Researcher: The target is a response regulatory domain-containing protein from unclassified bacteria.

Target sequence: MSKIKVMFSSRPKLLSDIIRNMIERQSDMIVVGEVIDPIELIFALRDTDVDVVIITPHKANGEPRICGQLLKENPKMRILILTGESESVHIYQSGSRPEKIERPTEQIIIDVIRNHN

Starting minibinder: NGKETARERRRRETKNDLVETIQEIEGARLLIQRWAGEGNKKRLKGAQKLSKKLKRDRKRFLEELAQ

Folding the sequences together gives this model.
Amino acid sequence: MSKIKVMFSSRPKLLSDIIRNMIERQSDMIVVGEVIDPIELIFALRDTDVDVVIITPHKANGEPRICGQLLKENPKMRILILTGESESVHIYQSGSRPEKIERPTEQIIIDVIRNHN
Amino acid sequence: NGKETARERRRRETKNDLVETIQEIEGARLLIQRWAGEGNKKRLKGAQKLSKKLKRDRKRFLEELAQ
């Protein structure tokens, strides 16, 4: 069984380290990359097969402009946006309305990455 | 009243797009600097092309907001 391939944008560093540790504890997940600036994802995703992208930090209002391009080029991928110290998670996916989960637990974030309830 | 018109919504969305585009231009500038230093010609060329596109978008949004 192949592992879920996760890439993330690493700002701030402390939150990025927490997310990396959370994912690396899961036997069905692997971190395949990390970028500093979200705009770099345009290039990184062309070189690397990725199932889920996690972006932190992010502005709180609406779908980020970059998400449209990323999903257009990677239509099976999901984008998770974690706002301020994980106060909420926003899920963007082609063909679906954006979802928002307030104050997600670690297990909730893991379940979203697995695309499972 | 407090209800946003379609024109007001479009202007708000354009302002948000402009702010985001300015941030993306700075991100592209840093990638150009890094990949030029690393000798990564393919990514450098891609980042330069992206930077030019983003600057055209910025001009378009500025022109739209000036109306």

Modeller: All structures and binding effects here are computed predictions, not measurements.

Researcher: What does T21→V/D57→E do, with one edit in each binder helix?

Modeller: It is predicted to boost binding and becomes the incumbent. V21 rests against target R65, which threonine only grazed, and the longer E57 keeps the salt bridge to that arginine. Binder K53 also no longer sits near R65's like charge. Better surroundings for R65 may explain the gain, though neither edit is isolated.

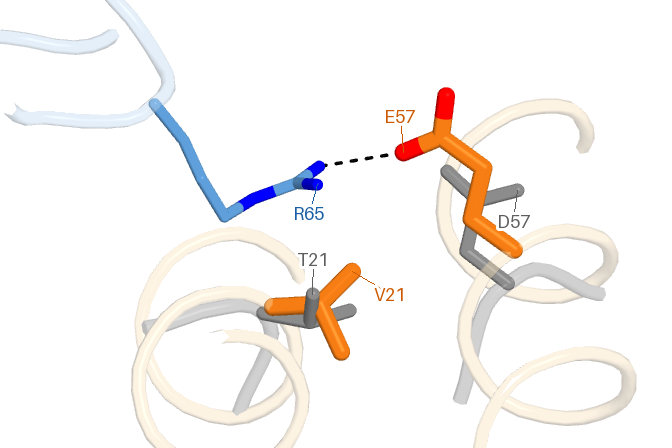
T21→V/D57→E beside target R65, with old side chains gray, new ones orange and target residues blue. Only one of the repeated predictions is pictured each time, with dashes for its possible hydrogen bonds; the text counts only contacts that most of the models share.

Researcher: And A28→E/E57→I?

Modeller: Predicted binding diminishes sharply, and the binder cannot be placed reliably. A28, in the first helix, lightly brushed target I39, so glutamate may bring charge to a greasy surface. Isoleucine cannot replace E57's salt bridge with target R65.

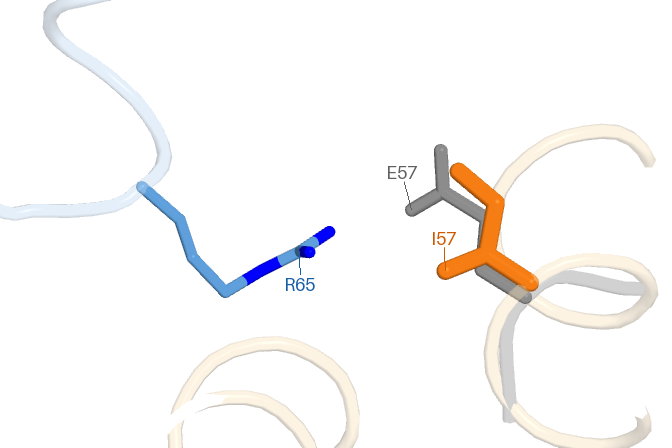
E57→I near target R65, overlaid on the incumbent's pose.

Researcher: What about E24→W/E57→V?

Modeller: This is also predicted to diminish binding greatly, leaving the pose uncertain. E24, in the first helix, lay against target I39 and paired with target R65. The edits remove both acids that bridge to R65, a plausible cause.

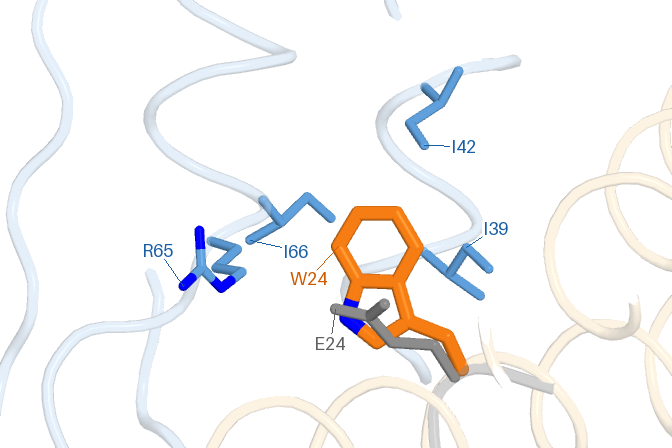
E24→W with target I39, I42, R65 and I66.

Researcher: How does R43→D/E57→P fare, both in the second helix?

Modeller: Expected binding diminishes steeply, with no dependable pose. Binder R43 formed a salt bridge with target D47, which aspartate would repel. Proline gives up the bridge to target R65 and tends to break helices.

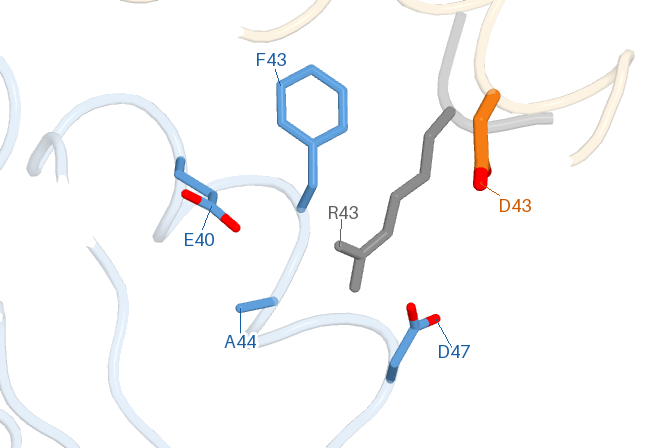
R43→D near target F43 and D47, overlaid on the incumbent's pose.

Researcher: Take E20→Q/W35→V, in the first helix.

Modeller: The pair is predicted to diminish binding severely, and the docking is unresolved. E20 touched target R65, while W35 covered target E40 and F43. Glutamine keeps the size but drops the charge, and valine loses the broad aromatic ring. This design cannot separate their effects.

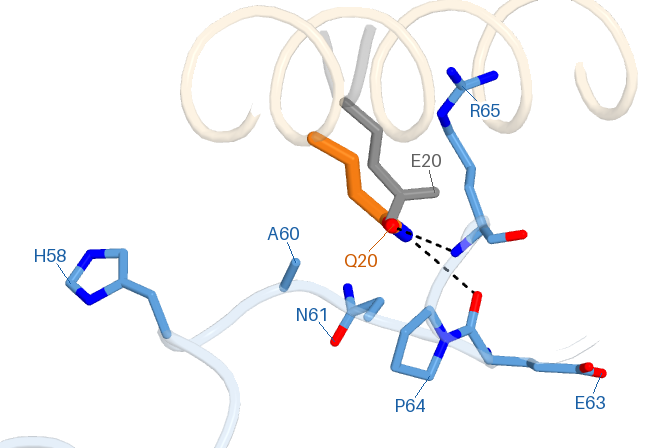
E20→Q with target N61, E63, P64 and R65.

Researcher: What happens with E24→W/F61→L?

Modeller: Binding is predicted to diminish greatly, again without a trustworthy pose. Binder F61, in the second helix, leaned on target R65. Replacing its ring and E24's charge plausibly strips that arginine of two partners, even with E57 retained.

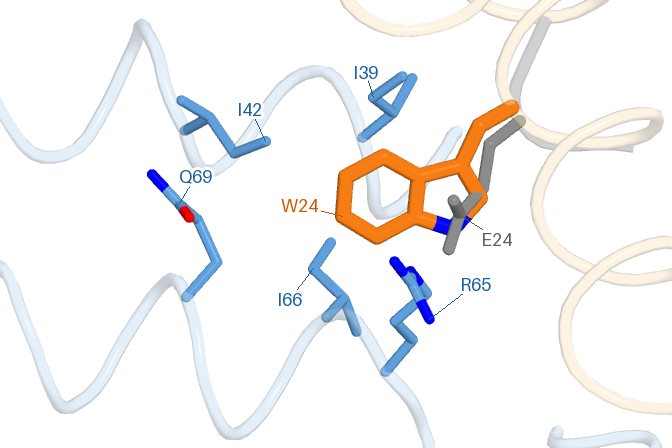
E24→W among target I39, I42, R65, I66 and Q69.

Researcher: And L50→V/L54→I, in the second helix?

Modeller: They strongly diminish predicted binding, and no clear placement emerges. L50 nestled against target I39, I42 and F43, while L54 skimmed target R65. Valine has less reach, and both replacements branch close to the backbone, which suits helices less well. Either effect could contribute.

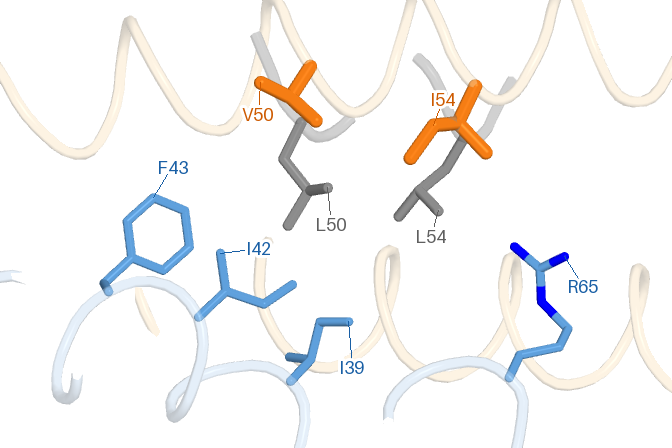
L50→V/L54→I near target I39, I42, F43 and R65, overlaid on the incumbent's pose.

Researcher: How about R43→H/L50→I?

Modeller: It is predicted to diminish binding substantially. H43 touches target F43 and hydrogen-bonds to target D47, replacing arginine's salt bridge. I50 meets the same three hydrophobic residues as leucine did. Losing the charge pair may matter, but the contacts hardly explain so large a drop.

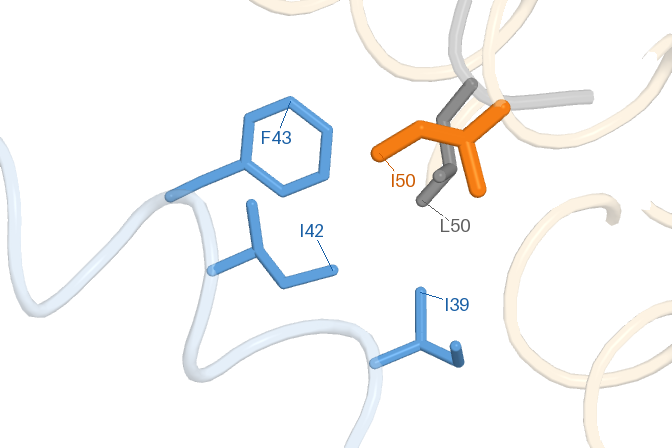
L50→I against target I39, I42 and F43.

Researcher: What does E24→M/L50→W give?

Modeller: Modelled binding diminishes heavily. M24 touches target I66, abandoning I39 and the R65 salt bridge. W50 keeps target I39 and I42 but trades F43 for Q69, and binder R60 now approaches R65's positive charge. The new contacts apparently cannot make up for those lost.

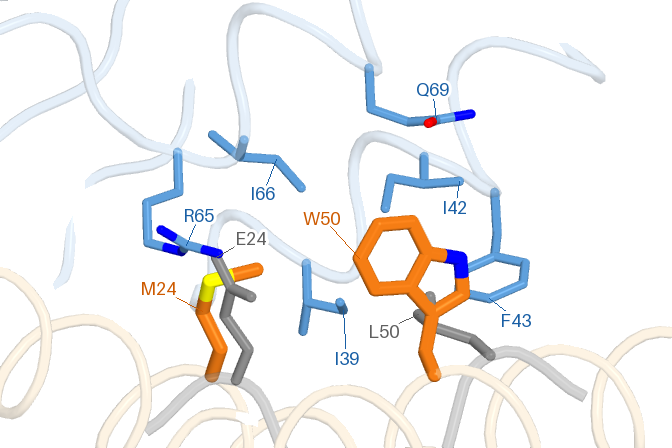
E24→M/L50→W with target I39, I42, F43, R65, I66 and Q69.

Researcher: What about V19→A/L54→Y?

Modeller: This design is predicted to boost binding and takes over as the incumbent. L54 only skimmed target R65, whereas Y54 lays its ring against target I39, adding hydrophobic contact. Binder position 19 has no consistent target contact before or after, so tyrosine is the likelier contributor, though it is not tested alone.

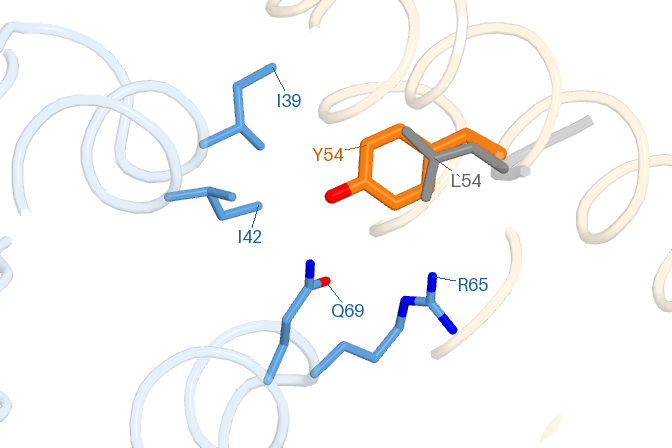
L54→Y with target I39, I42, R65 and Q69.

Researcher: And D17→A/E20→Q, in the first helix?

Modeller: Together they boost predicted binding, giving a new incumbent. A17 retains only a trace of aspartate's contact with target R65. E20 hydrogen-bonded to R65's backbone; Q20 bonds to the backbones of target N61, E63 and R65, and lies against N61 and R65. Binder N16 gains contact with target G62, and Y54 with target Q69.

Glutamine can donate as well as accept hydrogen bonds, which plausibly suits this loop. That casts suspicion on W35→V in the earlier E20→Q design, although the backgrounds differ.

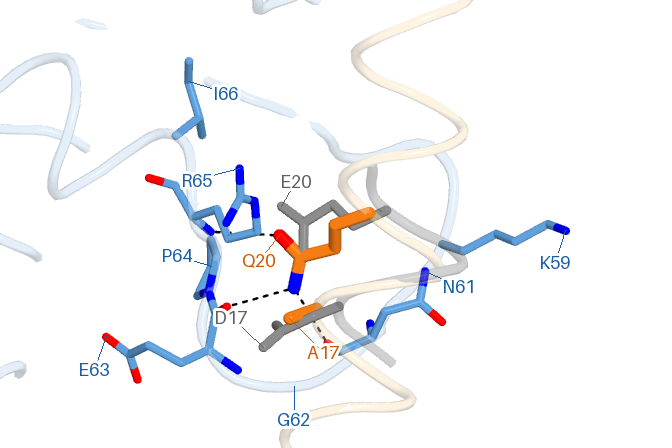
D17→A/E20→Q beside target N61, G62, E63, P64 and R65.

Researcher: What comes of A47→K/L50→A, in the second helix?

Modeller: It is predicted to diminish binding drastically, with the pose left undetermined. In the incumbent, L50 presses against target F43 and A47 just reaches it. Alanine at 50 probably leaves a gap, while lysine brings bulk and charge beside the ring.

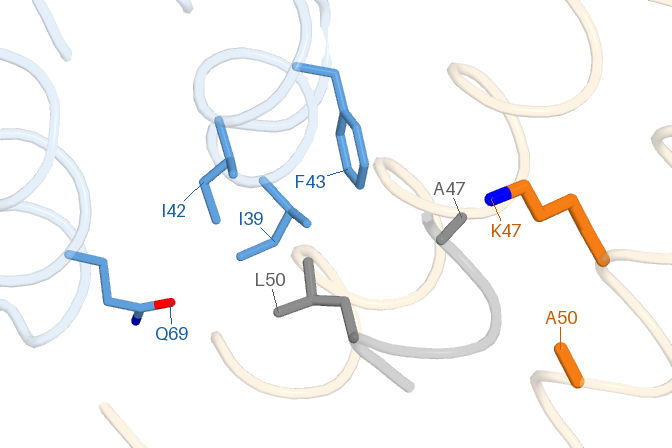
A47→K/L50→A near target I39, I42 and F43, overlaid on the incumbent's pose.

Researcher: And L31→Q/A47→M?

Modeller: Computed binding diminishes greatly, and the binder finds no convincing position. L31, in the first helix, spanned target I39, E40 and F43. Polar glutamine probably suits that largely hydrophobic patch poorly, and methionine may crowd F43.

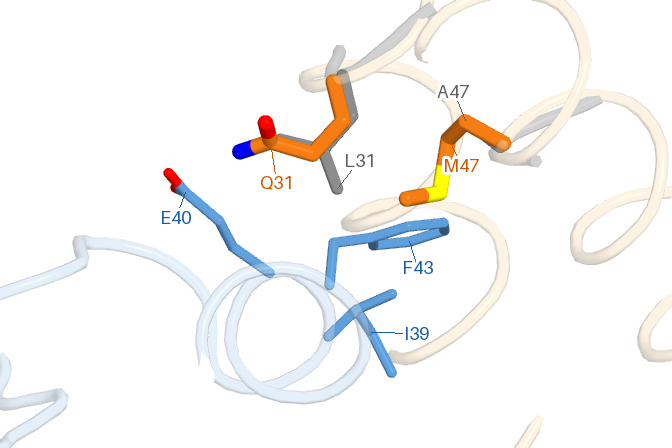
L31→Q/A47→M near target I39, E40 and F43, overlaid on the incumbent's pose.

Researcher: How does E24→Y/F61→Y compare?

Modeller: It is predicted to diminish binding by a wide margin, despite new contacts. Y24 keeps touching target I39 and R65, adds I66 and hydrogen-bonds to its backbone. Y61 hydrogen-bonds to R65, which phenylalanine by now only brushed. However, E24's salt bridge disappears, binder W35 loses target E40, and Y54 loses target Q69. The extra hydrogen bonds seem a poor exchange.

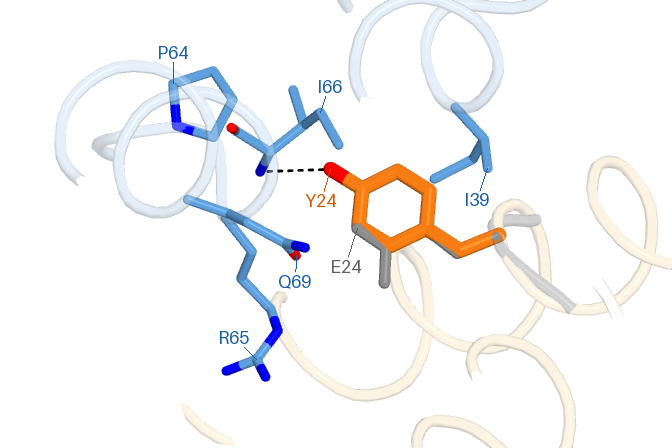
E24→Y with target I39, P64, R65, I66 and Q69.

Researcher: What about R43→H/G46→L, in the second helix?

Modeller: Predicted binding diminishes sharply, with no reliable docking. Binder R43 lay against target F43 and paired with target D47; histidine is shorter and mostly neutral. G46 sat at the edge of F43, where leucine may not fit.

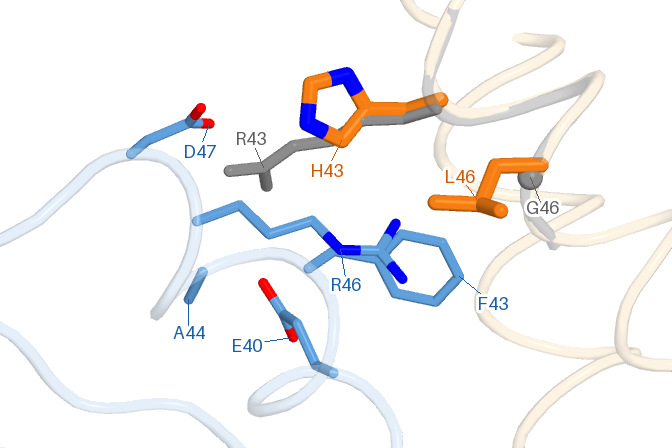
R43→H/G46→L near target F43 and D47, overlaid on the incumbent's pose.

Researcher: And G27→D/L31→I, in the first helix?

Modeller: The pair is predicted to diminish binding, though less severely. Glycine just grazed target D37, and D27 puts a like charge beside it. I31 keeps target I39 and E40 but loses F43. Binder N16 also loses contact with target G62, and Q20 no longer rests against target N61. Repulsion and looser packing may both contribute.

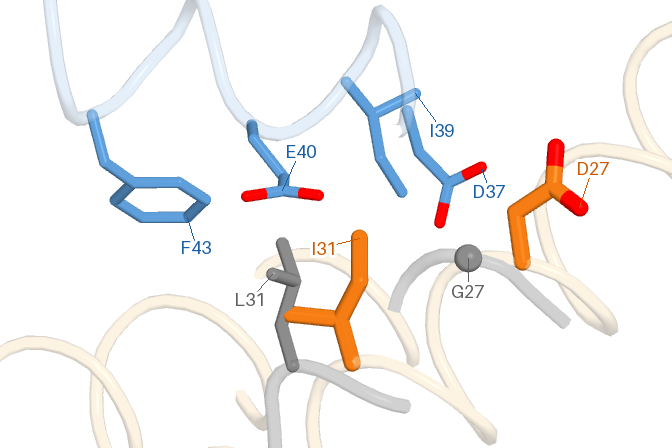
G27→D/L31→I with target D37, I39, E40 and F43.

Researcher: Which design is best overall?

Modeller: The incumbent carrying D17→A/V19→A/E20→Q/T21→V/L54→Y/D57→E. It is predicted to boost binding greatly over the start, with a confidently modelled interface.

Final sequence: NGKETARERRRRETKNALAQVIQEIEGARLLIQRWAGEGNKKRLKGAQKLSKKYKRERKRFLEELAQ

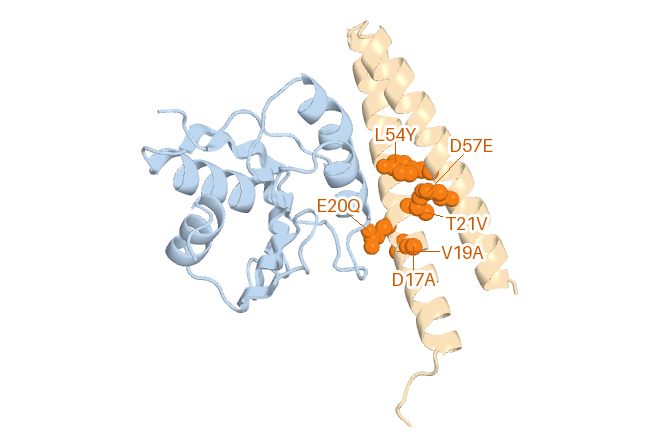
The final complex, with the target pale blue, the binder pale orange and side chains that differ from the start as orange spheres.

Researcher: What does this target want from a binder?

Modeller: The predictions favor surrounding target R65 with acids at binder positions 24 and 57 and valine at 21, although binder K53's like charge is nearby again in the final design. Along the adjoining target loop, they favor glutamine at 20 for backbone hydrogen bonds, accompanied by A17 and N16.

Over target I39 and F43, they favor leucines at 31 and 50 and aromatics at 35 and 54, with Y54 also hydrogen-bonding to target Q69. Binder R34 and R43 supply the positive partners for target E40 and D47.

They disfavor giving up the salt bridges to target R65 and D47, placing acids near target D37 or D47, replacing either leucine even with isoleucine, and enlarging binder positions 28, 46 and 47. Since every design pairs two edits, these preferences for individual positions remain inferences.